User: The target is Fur-regulated basic protein FbpA from Lysinibacillus alkalisoli.

Target sequence: MAMRQRILTLLDQYAYDETTVSDTLDRLDNSSESLLIKRYQYLRNLVDQQHVSKKPVQMAATPSGQLKFLL

Starting antibody Fv, numbered sequentially along each chain: VH: DVQLVESGGGLVQPGGSRKLSCAASGFNIHYAAIHWVRQAPEMGLEWVAYISAVLGKKYYGDTVKGRFTISRDNPKNTLFLQMTSLRSEDTAMYYCARESRIRPAPKQPMEYWGQGTSVTVSS VL: NIMLTQSPSSLAVSAGERVTMSCKSTQSLLYDEVDINLLAWYQQKPGQSPKLLIYWASNRASGVPDRFTGSGSGTDFTLTINSVQPEDLAVYYCHQNLEGNTFGGGTKLEIK

This is the structural model for those sequences.
């Protein structure tokens, strides 16, 4: 599943605190895709608050309310 | 308190094998990247290997690639370095070191270090 | 492969003096995605394990006295000890983790 792999890559790439890592791992098998997208956005926002990225990852809602990555 | 304790060193003949252990306490080894770093007698530090936190990706220095294997046993909270085809140049103090968790940023420094275990490769 | 060259290889100073030492990289250590220089300084006192002093070129690690200052960017980095203390007798190593992991050869500091 693409969203699970994106979340795992973030957890491996950035040093999140231990509680954030354990909570996220526990949710991977028991969460809907929409909940995984929200978890990914949460993890991404913690990184983006460091404000050193020149092209942060962005998302937009579609007319149906789905979230899509802007590249 | 974060602690790392290396063990398993000793005298070994060239071409031999040795498995080092790094027992961790005060944190879960699954959630931290951990390195092996060595220091030959009266020499500088040389990076050997690391294993990444969640995905457990393994990386090796050029001088040990193909001969050394880093691994971990998450239930036992222990990191290993399996060394094979040992050479006199592998004689060193071997340290394990855990990366910092300063903030959610990539590329952390090595903040916590063990006391080391000595390996001597001599005929 | 990124190489780090430290200079001088050794120096001796009196307590209270200011010390500077250099670490030069064959490639820029700027990690452009988050705009940090991936250079750390480690202190190793005789008979001890290395200790993290400075990370990301200029940030002091927890518990490190403010007499230790890291500076520089790109390929040129400096560790400064503003007023050397007797307990600062050590070898100082720089380290990069932009691509792979590399230590410099070390600078040995002695106190006269």
């Amino acid at each position: 599943m693409a969203m699970r792999q994106r979340i795992l890559t973030l957890l491996d790439q950035y040093a999140y605190d231990e509680t954030t890592v354990s909570d996220t791992l526990d949710r991977l098998d028991n969460s809907s895709e929409s909940l995984l997208i929200k978890r990914y956005q949460y993890l991404r926002n913690l990184v983006d608050q460091q404000h050193v990225s020149k092209k942060p990852v962005q998302m937009a809602a579609t007319p149906s309310g789905q979230l899509k990555f802007l590249l | 308190d974060v602690q790392l304790v290396e063990s398993g060193g000793g005298l070994v003949q060239p071409g031999g094998s040795r498995k080092l252990s790094c027992a961790a306490s005060g944190f879960n080894i699954h959630y931290a990247a951990i390195h092996w770093v060595r220091q030959a007698p009266e020499m500088g530090l040389e990076w050997v290997a690391y294993i990444s936190a969640v995905l457990g990706k393994k990386y090796y220095g050029d001088t040990v690639k193909g001969r050394f294997t880093i691994s971990r046993d998450n239930p036992k909270n222990t990191l290993f370095l399996q060394m094979t085809s040992l050479r006199s140049e592998d004689t060193a103090m071997y340290y394990c070191a855990r990366e910092s968790r300063i903030r959610p940023a990539p590329k952390q420094p090595m903040e916590y270090w063990g006391q080391g275990t000595s390996v001597t490769v001599s005929s | 492969n990124i190489m780090l060259t430290q200079s001088p290889s050794s120096l001796a100073v009196s307590a209270g003096e200011r010390v500077t030492m250099s670490c030069k990289s064959t490639q820029s250590l700027l990690y452009d995605e988050v705009d940090i220089n991936l250079l750390a300084w480690y202190q190793q006192k005789p008979g001890q394990s290395p200790k993290l002093l400075i990370y990301w070129a200029s940030n002091r690690a927890s518990g490190v006295p403010d007499r230790f200052t890291g500076s520089g960017s790109g390929t040129d980095f400096t560790l400064t000890i503003n007023s050397v203390q007797p307990e600062d007798l050590a070898v100082y190593y720089c380290h990069q983790n932009l691509e792979g992991n590399t230590f410099g050869g070390g600078t040995k500091l002695e106190i006269k």

Expert: All structures and binding effects here come from computation, not measurement.

User: The first round is heavy-chain R101N+P106H in CDR-H3, where Arg101 rests against target Ala15 and Pro106 against target Tyr14. Is this variant predicted to bind less or more avidly than the starting design?

Expert: Far less avidly, in the prediction, so the start remains the running best. The variant has no reliable modelled placement, and neither mutation can be blamed separately.

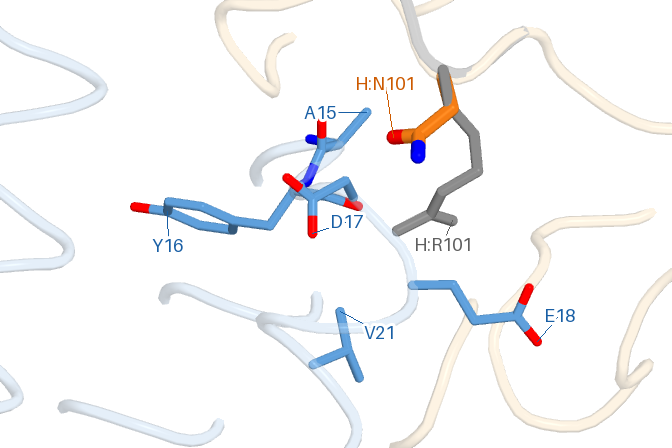
Heavy-chain R101N overlaid on the earlier pose near target Ala15 and Glu18, with the old side chain gray, the new one orange and target residues blue. Dashes in these pictures mark polar contacts in a single prediction; the description keeps to bonds found in a majority of the models.

User: How does heavy-chain P106K alone, replacing that proline beside target Tyr14, stack up against the running best?

Expert: Behind it on predicted binding, with an uncertain pose. Proline restricts the backbone, so it may help shape this version of CDR-H3.

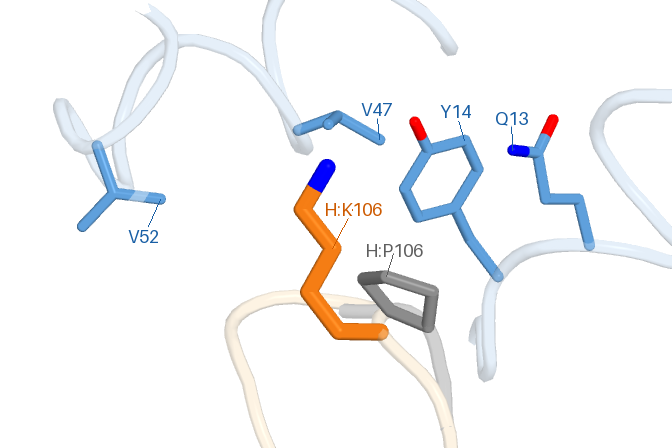
Heavy-chain P106K overlaid on the earlier pose near target Gln13 and Tyr14.

User: Assume heavy-chain S52L + light-chain V34I. Ser52 in CDR-H2 hydrogen-bonds to target Asp12, while Val34 in CDR-L1 has no consistent contact. Is binding predicted to drop?

Expert: Yes, it is predicted to drop, and no clear pose emerges. Leucine lacks serine's hydrogen-bonding hydroxyl, a plausible cause, though the light-chain mutation could contribute.

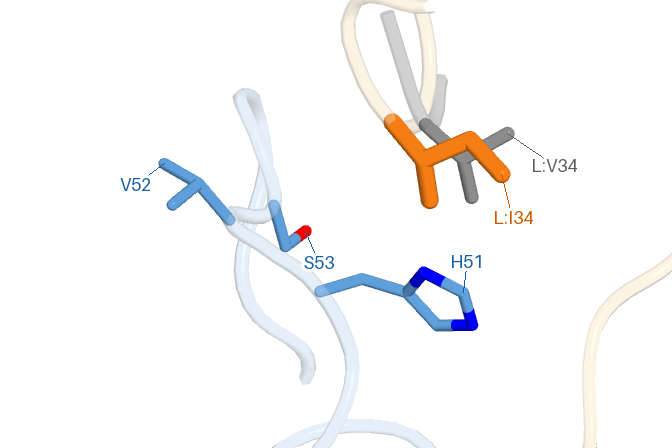
Light-chain V34I near target His51, Val52 and Ser53.

User: Rate heavy-chain K57E, at a CDR-H2 lysine that only grazes target Asp12.

Expert: Most likely neutral for predicted binding, so it is not kept. Glutamate puts a negative charge near that aspartate, but this peripheral position seems to tolerate it.

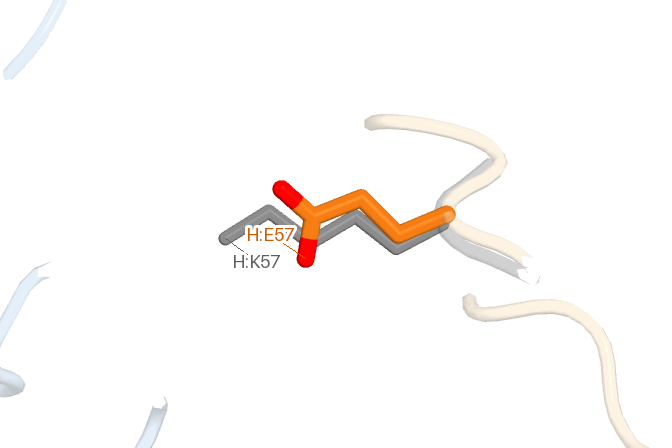
Heavy-chain K57E, with the old binder overlaid on the new pose and no target residue close enough to draw.

User: Heavy-chain K57T+P104G changes the same lysine and CDR-H3 Pro104, which lies against target Tyr16 and Leu46. If built, would it beat the running best?

Expert: Probably not; it is predicted to fall short. Its contacts are unresolved. Glycine may loosen the loop and sacrifice hydrophobic packing, though its effect is not isolated.

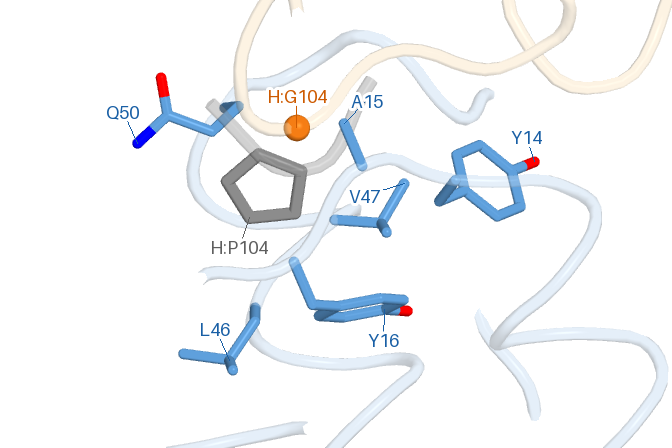
Heavy-chain P104G near target Tyr16, Leu46 and Val47.

User: In heavy-chain R101Y+A105R, both original residues meet target Ala15, Arg101 by packing and Ala105 by a hydrogen bond between backbones. Should I expect less or more avid binding?

Expert: Less avid binding is expected. Without a dependable pose, the contacts cannot say why.

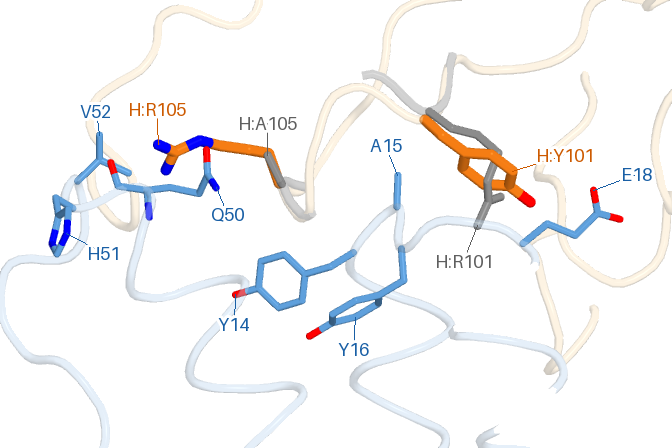
Heavy-chain R101Y+A105R overlaid on the earlier pose near target Ala15, Glu18 and Gln50.

User: Heavy-chain Leu55 in CDR-H2 sits against target Leu8 and Asp12, its backbone hydrogen-bonding to the latter. How does L55Y compare with the running best?

Expert: Far behind on predicted binding, with no convincing placement. Tyrosine's larger, rigid ring may not fit against this target helix.

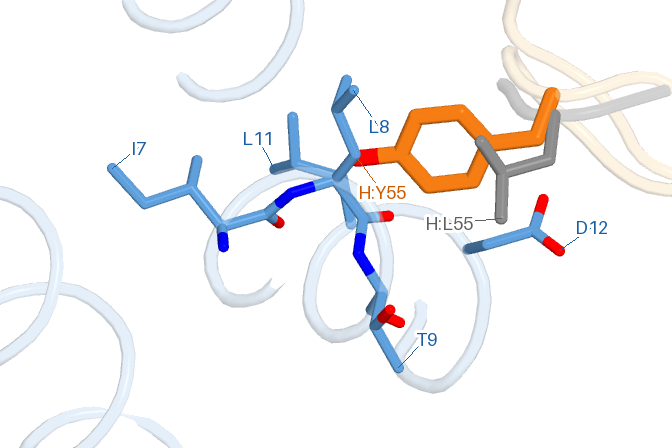
Heavy-chain L55Y overlaid on the earlier pose near target Leu8 and Asp12.

User: Suppose heavy-chain H30G removes the CDR-H1 histidine that brushes target Leu25. Does predicted binding drop?

Expert: No, it is predicted to rise, and this becomes the running best. Gly30 makes no lasting contact, but heavy-chain Arg101 gains packing against target Glu18. The benefit may be indirect, with glycine letting the loops settle differently.

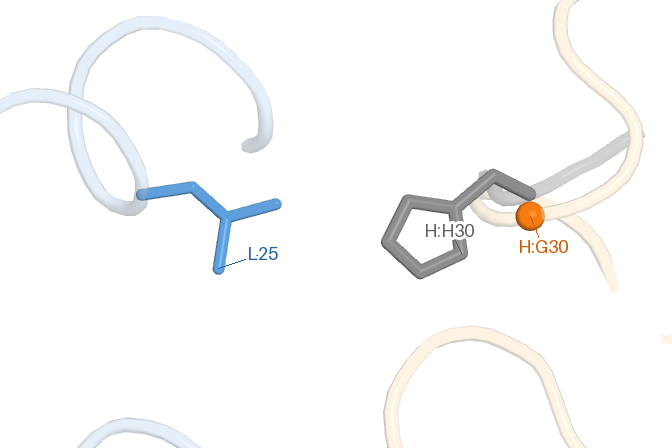
Heavy-chain H30G near target Leu25.

User: Rate heavy-chain A53S+A105L on top of that. The backbone of Ala53 in CDR-H2 hydrogen-bonds to target Asp12, and that of Ala105 to target Ala15.

Expert: Beneficial, by prediction, so both join H30G in the running best. Those backbone bonds persist, while Ser53 adds a hydrogen bond to the backbone of target Leu11 and Leu105 reaches target Gln50. Either addition could explain the gain.

Packing also shifts elsewhere. Heavy-chain Val54 gains target Asp12 and light-chain Val34 gains target Gln50, while heavy-chain Leu55 and Pro104 lose target Leu8 and Val47, respectively.

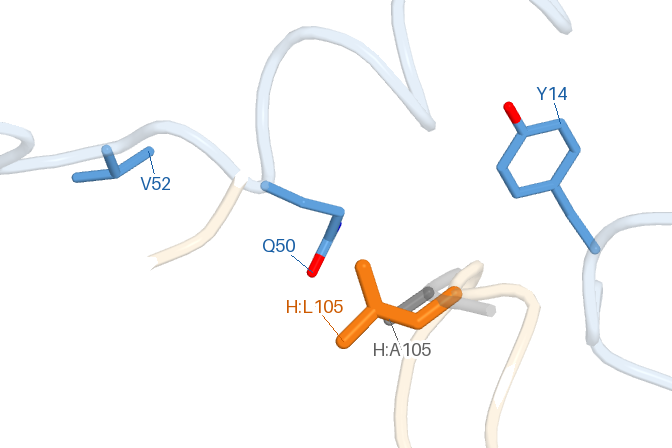
Heavy-chain A105L near target Tyr14, Gln50 and Val52.

User: Heavy-chain Arg101 now skims target Ala15 through Glu18, and heavy-chain Pro106 lies against target Gln13 and Tyr14. Would R101F+P106A beat the running best?

Expert: Probably not; its computed binding is weaker. Phe101 meets target Ala15, and Ala106 keeps target Tyr14 but not Gln13. Losing the positive charge near target Asp17 and Glu18, or proline's rigidity, may be responsible.

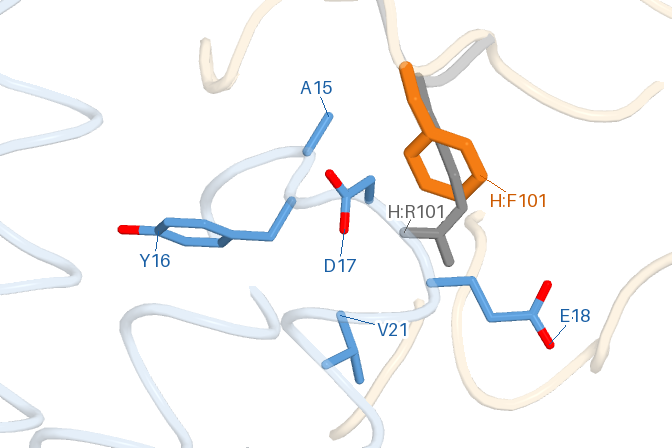
Heavy-chain R101F near target Ala15, Asp17 and Glu18.

User: Does heavy-chain P106I, replacing only that proline against target Gln13 and Tyr14, give less or more avid predicted binding?

Expert: Far less avid, as modelled. Ile106 only grazes target Tyr14, Ala15 and His51. Heavy-chain Pro104 loses target Leu46, although heavy-chain Leu55 regains target Leu8. Branching next to the backbone may displace CDR-H3.

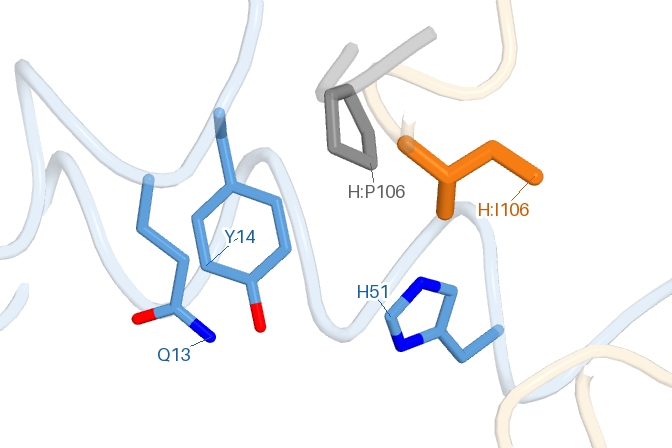
Heavy-chain P106I near target Gln13, Tyr14 and His51.

User: Heavy-chain R101Y+Q108G replaces the arginine skimming the target loop and CDR-H3 Gln108, which rests on target Ala15. How does it stack up?

Expert: Far behind in the predictions, with no trustworthy pose. Every variant replacing Arg101 has fared worse, suggesting that arginine is useful, but each carries a second mutation.

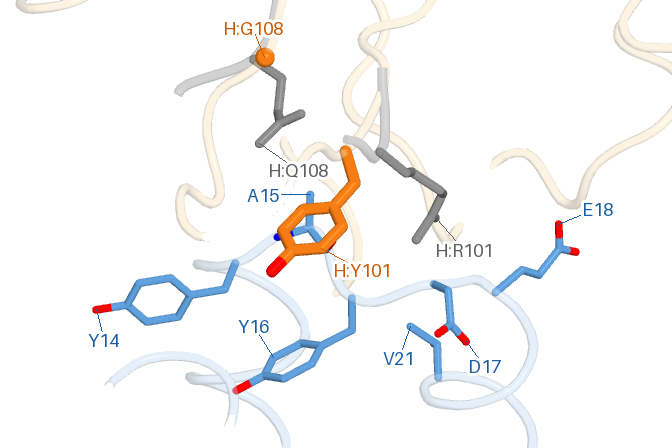
Heavy-chain R101Y+Q108G overlaid on the earlier pose near target Ala15, Asp17 and Glu18.

User: Assume heavy-chain V54E+L105E. Val54 in CDR-H2 touches target Leu11 and Asp12, with a backbone bond to the latter; Leu105 engages target Ala15 and Gln50. Is binding predicted to drop?

Expert: Yes, a steep drop is predicted, and the placement becomes uncertain. Burying charges in place of hydrophobic side chains is probably costly, and target Asp12 may repel heavy-chain Glu54.

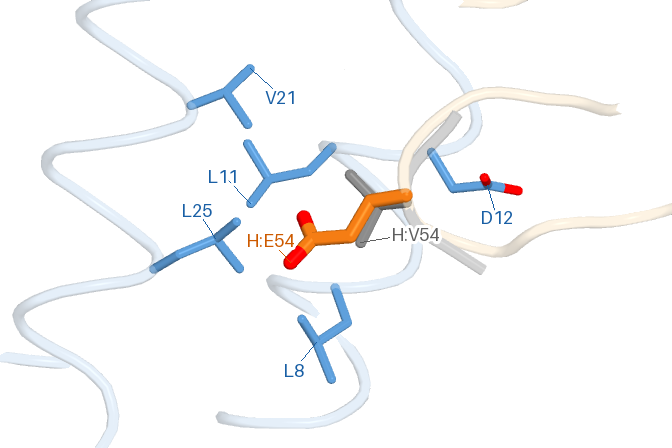
Heavy-chain V54E overlaid on the earlier pose near target Leu8, Leu11 and Asp12.

User: Rate heavy-chain P104T, where proline currently contacts target Tyr16, Leu46 and Gln50.

Expert: Neutral, most likely, as predicted binding stays about level, so proline is retained. Threonine keeps those contacts and adds target Val47, suggesting that the proline ring is dispensable if something else covers this patch.

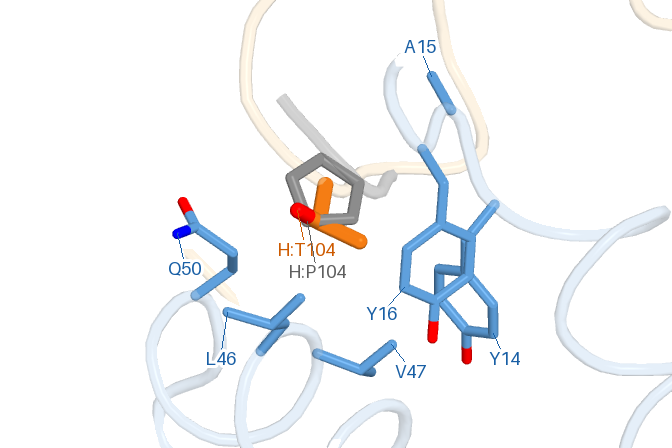
Heavy-chain P104T near target Tyr16, Leu46, Val47 and Gln50.

User: Would heavy-chain Q108L, replacing the glutamine against target Ala15, beat the running best?

Expert: Probably not; it is expected to bind less well. Leucine still touches that alanine, but target Gln50 loses its hydrogen bond from heavy-chain Arg103 and its packing with light-chain Val34. Gln108 may help position the surrounding loops.

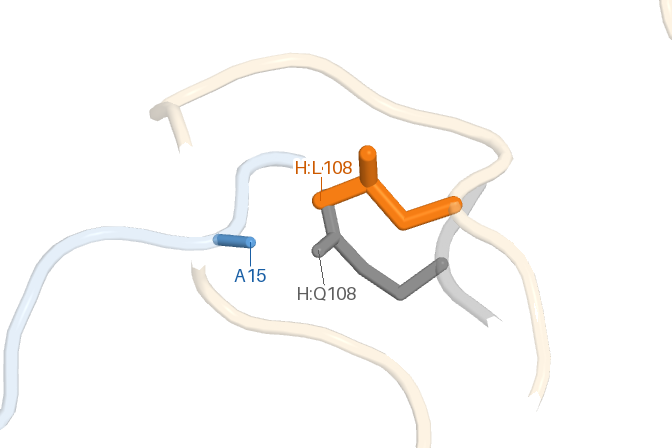
Heavy-chain Q108L near target Ala15.

User: In heavy-chain P104I+P106K, the first proline contacts target Tyr16, Leu46 and Gln50, and the second target Gln13 and Tyr14. Is predicted binding less or more avid?

Expert: More avid, by prediction, making this the running best. Ile104 keeps the proline's contacts and adds target Tyr14 and Val47, while Lys106 preserves its predecessor's packing. Heavy-chain Arg103 gains a hydrogen bond to the backbone of target Gln50, which light-chain Val34 no longer lies against.

Isoleucine plausibly fills this largely hydrophobic patch better. P106K alone is unfavorable in the starting design, but the background has since changed, so neither mutation earns sole credit.

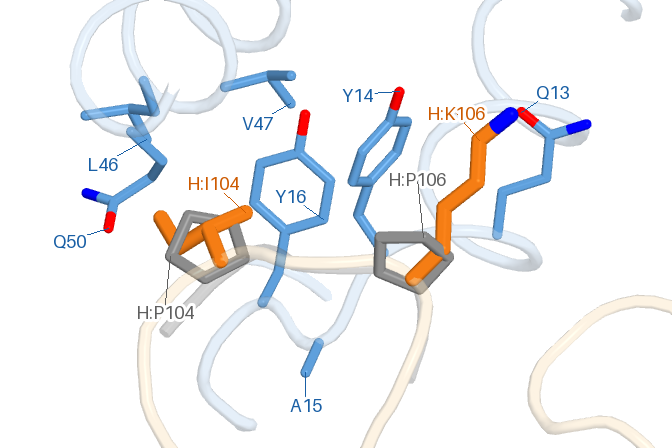
Heavy-chain P104I+P106K near target Gln13, Tyr14, Tyr16, Leu46 and Val47.

User: How does heavy-chain V54I+L55T compare? Val54 now touches target Leu11 and Leu55 target Leu8, and both meet target Asp12 through packing and backbone hydrogen bonds.

Expert: Far behind the running best on predicted binding. Those contacts survive and Thr55 adds a hydrogen bond to target Asp12, while light-chain Glu33 loses its packing with target His51. The contacts do not explain so large a fall.

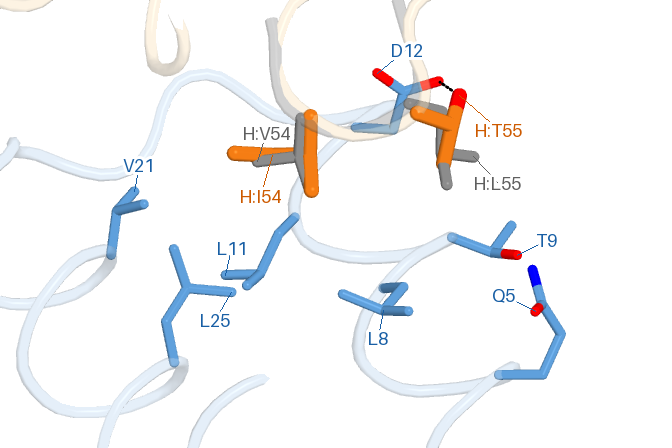
Heavy-chain V54I+L55T near target Leu8, Leu11 and Asp12.

User: Assume heavy-chain S52T, at the serine hydrogen-bonded to target Asp12. Is binding predicted to drop?

Expert: No, it is predicted to stay roughly level, and serine stays. Threonine's hydroxyl preserves the bond, which probably explains the tolerance, although light-chain Glu33 again loses target His51.

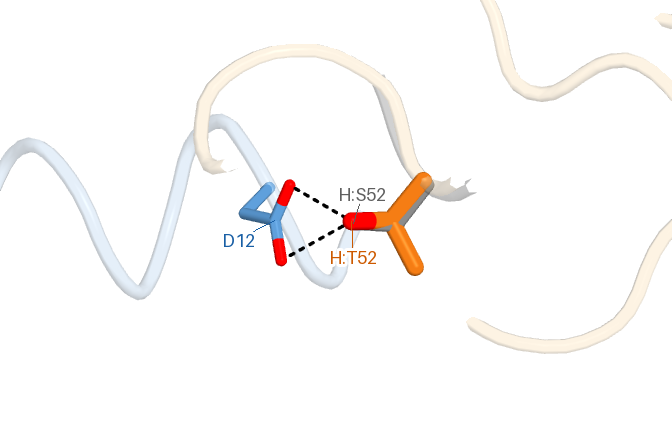
Heavy-chain S52T near target Asp12.

User: Which design is best overall?

Expert: The one carrying heavy-chain H30G+A53S+P104I+A105L+P106K. It is predicted to bind far better than the start, with a confidently modelled interface.

Its sequence: VH: DVQLVESGGGLVQPGGSRKLSCAASGFNIGYAAIHWVRQAPEMGLEWVAYISSVLGKKYYGDTVKGRFTISRDNPKNTLFLQMTSLRSEDTAMYYCARESRIRILKKQPMEYWGQGTSVTVSS VL: NIMLTQSPSSLAVSAGERVTMSCKSTQSLLYDEVDINLLAWYQQKPGQSPKLLIYWASNRASGVPDRFTGSGSGTDFTLTINSVQPEDLAVYYCHQNLEGNTFGGGTKLEIK

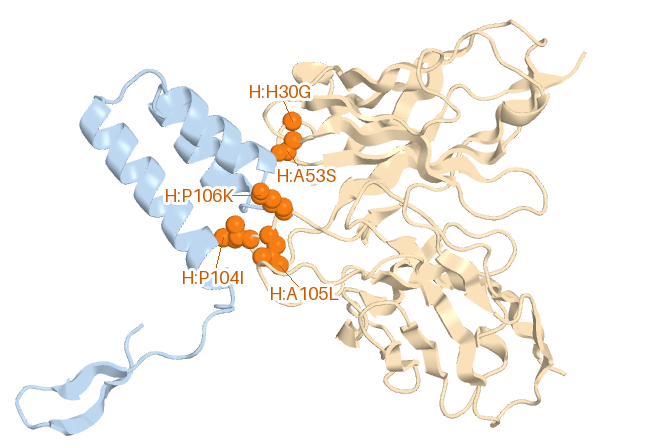
The whole final complex, with the target pale blue, the binder pale orange and side chains that differ from the start as orange spheres.

User: What does this target want from a binder?

Expert: The predictions favor an interface carried mainly by the heavy chain. Around target Leu8, Leu11 and Asp12, they favor small hydroxyl side chains at heavy-chain 52 and 53, followed by hydrophobic Val54 and Leu55, whose backbones also bond to the aspartate. Heavy-chain Tyr31 lies along the target helix from Glu18 to Leu25, with glycine preferred to histidine just before it. Target Glu18 takes a backbone hydrogen bond from heavy-chain Asn28 and a salt bridge from heavy-chain Arg101.

In CDR-H3, the favored design sets hydrophobic Ile104 against target Tyr14, Tyr16, Leu46 and Val47. Heavy-chain Leu105 pairs its backbone with target Ala15 and touches target Gln50, to which heavy-chain Arg103 hydrogen-bonds. Heavy-chain 106 suits proline, or lysine alongside Ile104, and 108 favors polar glutamine. Light-chain Glu33 and Val34 add packing at target His51.

The predictions argue against tyrosine at heavy-chain 55, isoleucine at 106 and leucine at 108. On the weaker evidence of paired mutations, they also discourage losing the hydroxyl at heavy-chain 52, replacing Arg101, putting glycine at 104, adding glutamates at 54 and 105, or combining Ile54 with Thr55.